Binder design against a DUF982 domain-containing protein

The binder covers a largely helical surface of its target, a DUF982 domain-containing protein from the Rhizobium/Agrobacterium group, where a patch of nonpolar side chains lies beside acidic and polar ones. All structures and outcomes here are computed, and none has been checked by experiment.

Target sequence: MKQQAESVSVVWPQPVLVRIGYGSSEVVEGPERAIEMLQHRWPSRRGLHYDRAKNACILAAARNSSPHVAREEFIAAALEADVLAH

Starting minibinder sequence: SAAASRARNRRILRLFKAFLIRMRRVLRRRPDSPESREMRRELDELAARIERVLEDEESSEEELREAREAFSEFLEEWSSSPEFAELLEEL

Co-folded model of the target and the binder:
């Protein structure tokens, strides 16, 4: 059912942990949360992976591509920005 | 809450609109064809629809959800097109 599937947020089976600044790690559970972090919270260390992650997360949030692909791109962007946490 | 959901949907729609604007710029550089003309027309209509919903501060949650659905339907419609796949790789 297309309408019902679009009402449920896409989530990753394993979330990604990031730490921006000195605070606690933040849990990024899926591409919608990832987009918000990339747009509003992300540090200035941005490059090719930042751009790829934004595109991939938008496509996954729109259910046009695999959520796993978006997760991989988001991890690459977090490594690029030195914010990936454990 | 309904207010938090509304705010999130509006933020996501702004990101969808920005994505469509980038797609339009890439499309301008591609050869003119019946397929690319149809894609441009549909892209422009979708961007305008999203803009109208965002400009209306009193848009309902249903209208916001329907705009998000329209974006997903646009992507799904073109998902089997090799030309569309090339466009996505250029973004």
């Amino acid at each position: 059912m297309k309408q019902q599937a679009e009402s449920v947020s896409v989530v990753w089976p394993q979330p990604v942990l990031v730490r921006i600044g000195y605070g606690s790690s933040e849990v990024v559970e899926g591409p919608e949360r990832a987009i918000e972090m990339l747009q509003h919270r992300w540090p200035s260390r941005r490059g090719l992976h930042y751009d790829r992650a934004k595109n991939a997360c938008i496509l996954a949030a729109a259910r046009n591509s695999s959520p796993h692909v978006a997760r991989e791109e988001f991890i690459a962007a977090a490594l690029e920005a030195d914010v990936l946490a454990h | 809450s309904a207010a938090a959901s509304r705010a999130r949907n509006r933020r996501i729609l702004r990101l969808f609109k920005a994505f469509l604007i980038r797609m339009r710029r890439v499309l301008r550089r591609r050869p003119d064809s019946p397929e690319s003309r149809e894609m441009r027309r549909e892209l422009d209509e979708l961007a305008a629809r999203i803009e109208r919903v965002l400009e209306d501060e009193e848009s309902s949650e249903e209208e916001l959800r329907e705009a998000r659905e329209a974006f997903s339907e646009f992507l799904e419609e073109w998902s089997s097109s090799p030309e569309f796949a090339e466009l996505l790789e250029e973004l």

The binder meets this surface with helices 1 and 3. Every edit is on the binder, and each variant is compared with the parent sequence, meaning the best design so far.

F19R/L75S replaces Phe19 in helix 1, which lies against target Asn55, Ile58 and Leu59, and Leu75 in helix 3, which touches target Leu59 and Asn64. Predicted binding is far down, and the edits are dropped. The variant has no reliable placement on the target, probably because charged and small polar side chains cover nonpolar surface poorly.

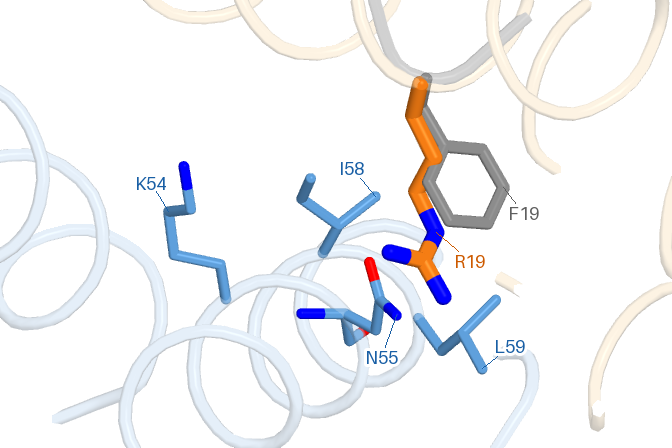
F19R overlaid on the parent's pose, with the old side chain gray, the new one orange, and target Lys54, Asn55, Ile58 and Leu59 blue. The close-ups each come from a single predicted structure, whose polar contacts are dashed; some don't hold up in repeat predictions, and the text doesn't count them.

I12M/F16Y changes Ile12, which touches target Glu32, and Phe16, which touches target Ile58, both from helix 1. Predicted recognition of the target is better, and this variant becomes the parent sequence. Met12 reaches target Ile35 as well as Glu32, while Tyr16 stays on Ile58. The longer, flexible methionine may fill the interface more fully, although the two edits cannot be judged separately.

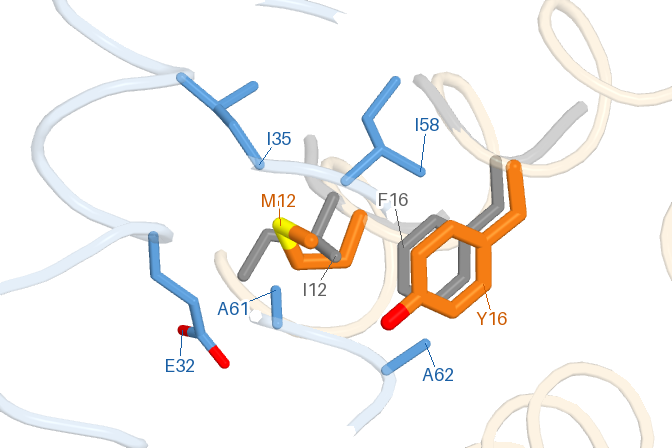
I12M/F16Y with target Glu32, Ile35, Ile58, Ala61 and Ala62.

E66T alters Glu66, a helix 3 residue with no lasting target contact. The computed effect on binding is essentially null, and the parent sequence stays. Thr66 does not engage the target either, which likely explains the indifference.

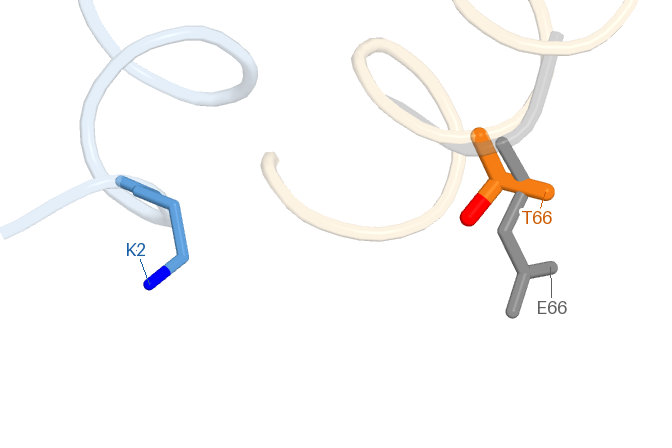
E66T with target Lys2.

F19G/R22F removes the Phe19 ring from the nonpolar patch and replaces Arg22 in helix 1, which hydrogen-bonds to target Asn55. Modelled binding falls steeply, and the edits are discarded. No convincing complex emerges. Glycine offers no side chain and tends to destabilize helices, while phenylalanine cannot make arginine's hydrogen bond, so either could be responsible.

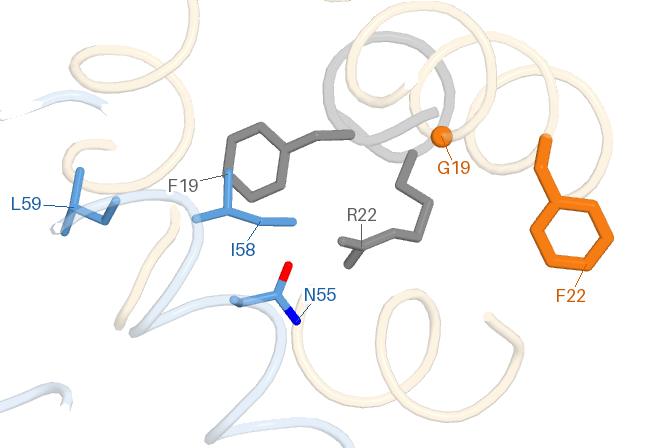
F19G/R22F with target Asn55, Ile58 and Leu59.

S72M replaces Ser72 in helix 3, which rests against target Ala62 and hydrogen-bonds to its backbone. Predicted recognition is poorer, so serine stays. Met72 still touches Ala62 but loses the hydrogen bond, suggesting that a small hydroxyl is worth more here than added nonpolar bulk.

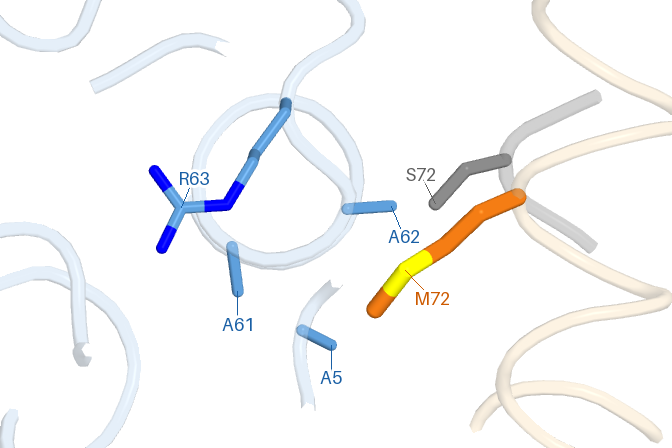
S72M with target Ala5, Ala61, Ala62 and Arg63.

E66H returns to binder Glu66, which has no regular partner on the target. The predicted effect on binding is negligible, and the edit is not kept. Histidine, like threonine, makes no stable contact, consistent with a position outside the interface.

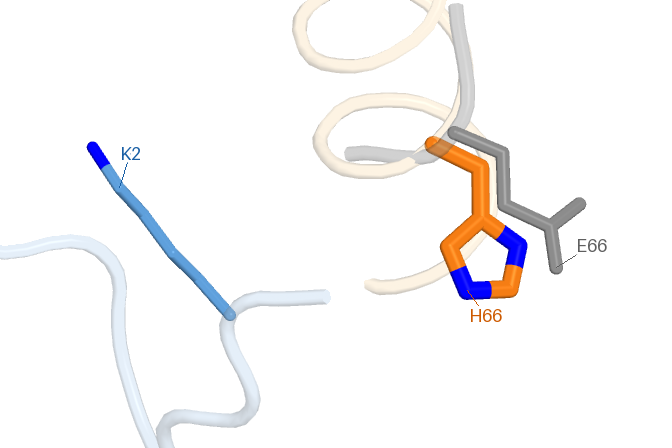
E66H with target Lys2.

R11P/R22F changes Arg11 in helix 1, which in this parent only grazes target Glu36, and Arg22, the partner of target Asn55. Expected binding is sharply down, and the parent sequence stands. The binder finds no well-defined position on the target. Proline may disrupt the helix, since it lacks a backbone hydrogen-bond donor, but losing Arg22 could also contribute.

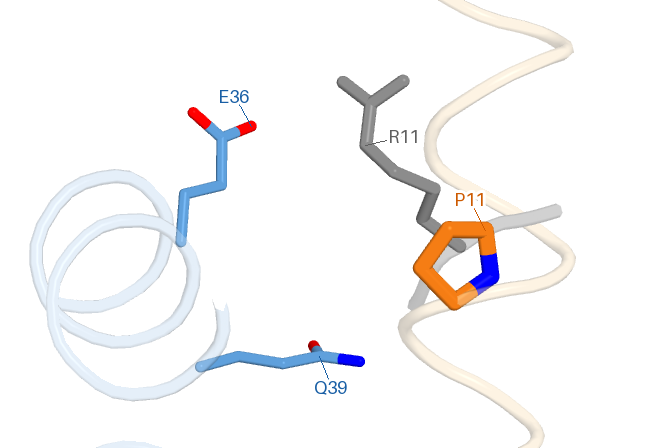
R11P with target Glu36 and Gln39.

L15V shortens Leu15 in helix 1, which sits against target Ile35 and Gln39. Modelled recognition is better, and the edit joins I12M/F16Y in the parent sequence. Val15 keeps Ile35 and trades Gln39 for Ile58, while binder Phe19 loses its contact with target Asn55. A compact, branched side chain plausibly fits better between the isoleucines than one extending toward polar glutamine.

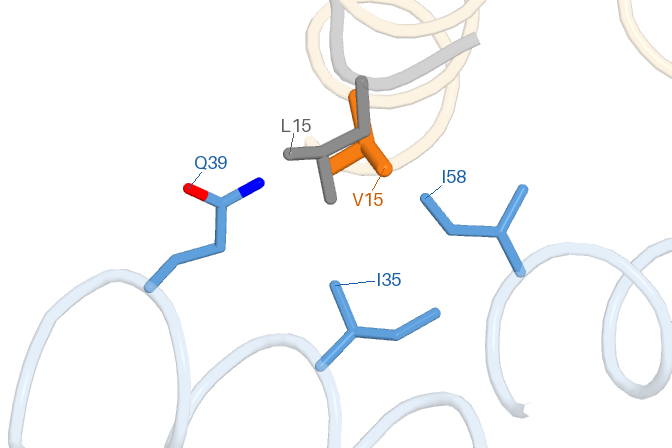
L15V with target Ile35, Gln39 and Ile58.

Y16W enlarges binder Tyr16, which leans on target Ile58. The predicted effect on binding is strongly unfavorable, so tyrosine is retained. Trp16 contacts target Ala62 instead of Ile58, which suggests that its double ring is too large for the space tyrosine occupies.

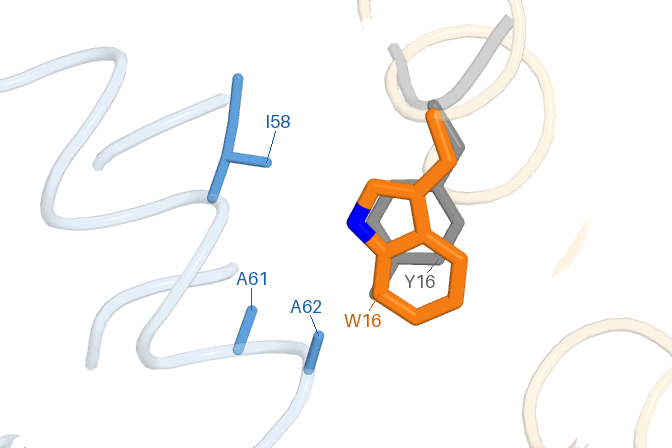
Y16W with target Ile58, Ala61 and Ala62.

N9H replaces Asn9, a helix 1 residue without a persistent target contact. Computed binding is about flat, and the parent sequence is unchanged. His9 also stays clear of the target. Binder Phe19 regains its contact with target Asn55, apparently to little effect.

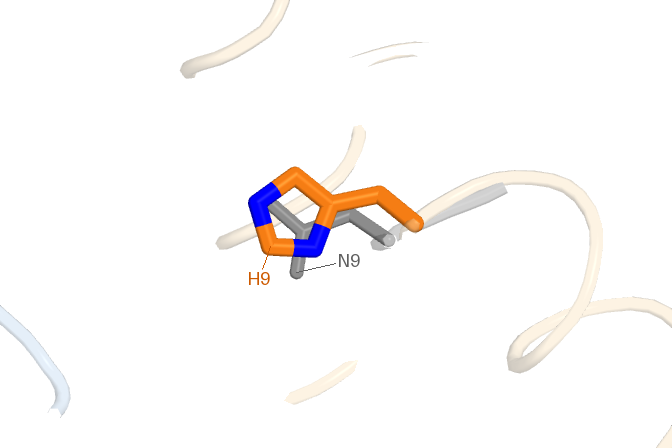
N9H, with no target residue near enough to draw.

F19V/R65L changes Phe19, now resting on target Ile58 and Leu59, and Arg65 in helix 3, which lies against Glu6 in a target loop. Predicted recognition is much poorer, and neither edit is kept. Val19 reaches only Ile58, Leu65 touches target Ser7, and binder Arg22 comes close to the likewise positive target Lys54. Lost cover of Leu59 and charge repulsion are plausible costs, though Leu65 may share the blame.

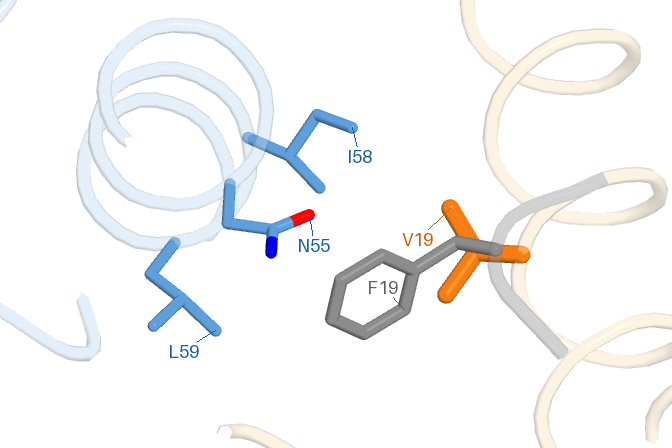
F19V with target Asn55, Ile58 and Leu59.

N9H/R65A edits the noncontacting binder Asn9 and trims Arg65, the neighbor of target Glu6. The modelled effect on binding is roughly null, so the parent sequence stays. His9 just brushes Glu6, and Ala65 has no stable contact. The arginine's contact with this loop therefore seems dispensable.

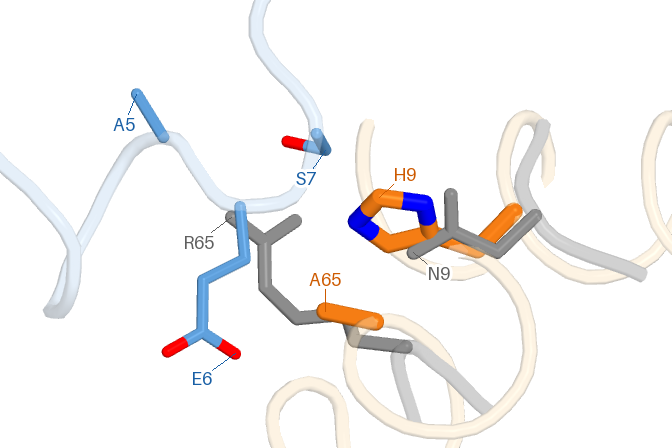
N9H/R65A with target Ala5, Glu6 and Ser7.

F19L/E76R replaces the Phe19 ring over target Ile58 and Leu59 and reverses the charge of Glu76 in helix 3, which skims target Asn64. Predicted binding is far below the parent's, and the edits are dropped. Arg76 still only skims Asn64, while Leu19 keeps Ile58 but loses Leu59. This echoes valine and suggests that the ring's reach matters, although the charge reversal cannot be excluded.

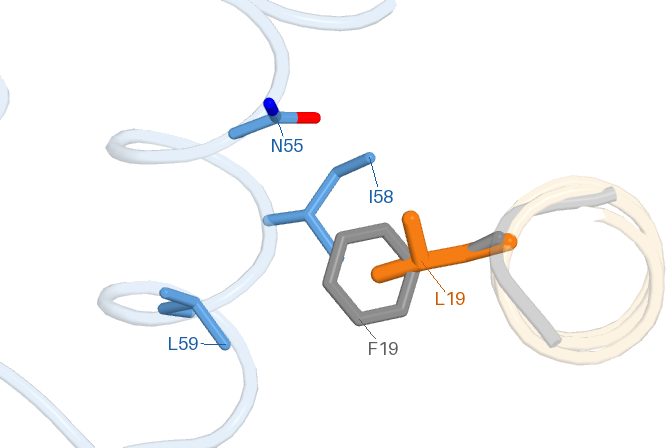
F19L with target Asn55, Ile58 and Leu59.

R65L/L91Y changes binder Arg65, next to target Glu6, and Leu91 in the binder's terminal loop, which lightly touches target Asn55. Computed recognition is much poorer, and the variant is set aside. Leu65 grazes target Gln4 and Ser7, Tyr91 settles against Asn55, and binder Arg22 loses its hydrogen bond there. Tyrosine may displace the arginine, but a cost from Leu65 is again possible.

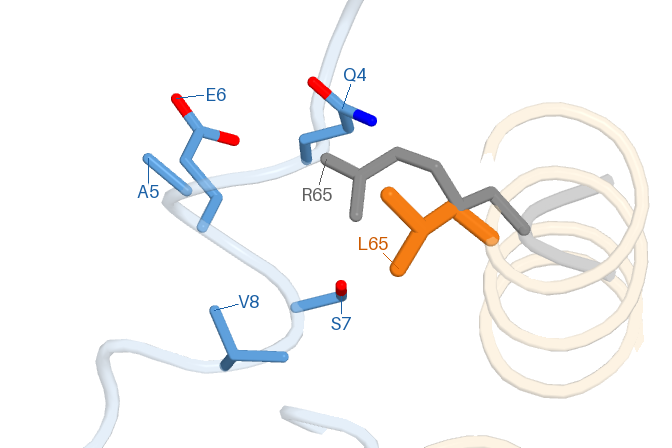
R65L with target Gln4, Ala5, Glu6, Ser7 and Val8.

Y16D/F71E puts acids in place of Tyr16, on target Ile58, and Phe71 of helix 3, on target Ile58 and Ala62. The expected effect on binding is severely unfavorable, and both rings are retained. The variant has no dependable bound arrangement, likely because burying carboxylates against nonpolar side chains strips away their water without offering a partner.

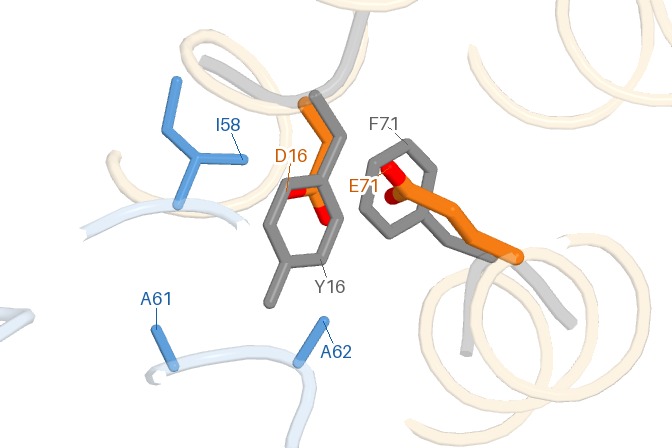
Y16D/F71E overlaid on the parent's pose, with target Ile58, Ala61 and Ala62.

Y16F/R68I removes the hydroxyl from binder Tyr16, beside target Ile58, and replaces Arg68 in helix 3, which forms a salt bridge with target Glu32. Predicted binding is about level, and the edits are not carried forward. Phe16 touches Ile58 and Ala62, while Ile68 makes no lasting contact. Elsewhere, binder Phe19 and Leu91 gain contact with target Asn55, and Met12 loses target Ile35. The salt bridge may be expendable, or the new packing may offset its loss.

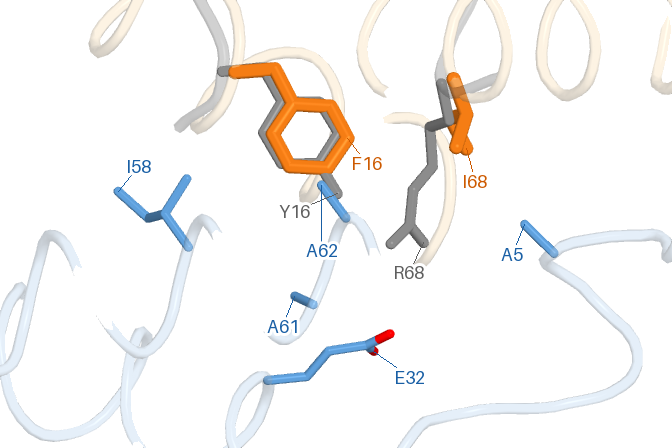
Y16F/R68I with target Ala5, Glu32, Ile58, Ala61 and Ala62.

The best design overall carries I12M/L15V/F16Y. It is predicted to bind far better than the start, with a confidently modelled interface.

Final sequence: SAAASRARNRRMLRVYKAFLIRMRRVLRRRPDSPESREMRRELDELAARIERVLEDEESSEEELREAREAFSEFLEEWSSSPEFAELLEEL

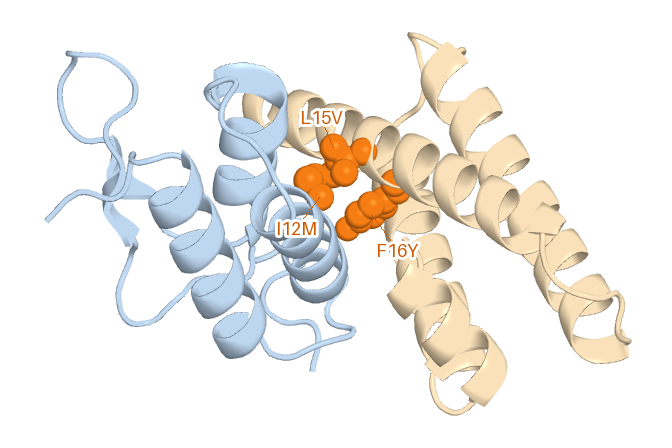
The whole final complex, with the target pale blue, the binder pale orange, and the I12M/L15V/F16Y side chains as orange spheres.

The predictions favor a binder that covers target Ile35, Ile58, Leu59 and Ala62 with well-fitted, largely nonpolar side chains. On helix 1, that means compact Val15, tyrosine or possibly phenylalanine at 16, and Phe19 spanning Ile58 and Leu59, together with Met12, whose benefit appears only alongside F16Y. Phe71 and Leu75 complete the cover from helix 3. Every variant lacking Phe19, Phe71 or Leu75 fares far worse, although each also carries another edit.

Around this core, the predictions favor Ser72 hydrogen-bonded to the backbone of target Ala62 and, less certainly, Arg22 bonded to target Asn55. Binder Arg8 and Arg68 pair with target Glu32, though Arg8 is untested and Arg68 may be replaceable. Binder positions 9 and 66 tolerate the edits tried. The predictions argue against tryptophan at 16 and methionine at 72 and, on the evidence of paired edits, against charges in the core, smaller side chains at 19, proline or glycine in the contacting stretch of helix 1, and possibly leucine at 65 or tyrosine at 91.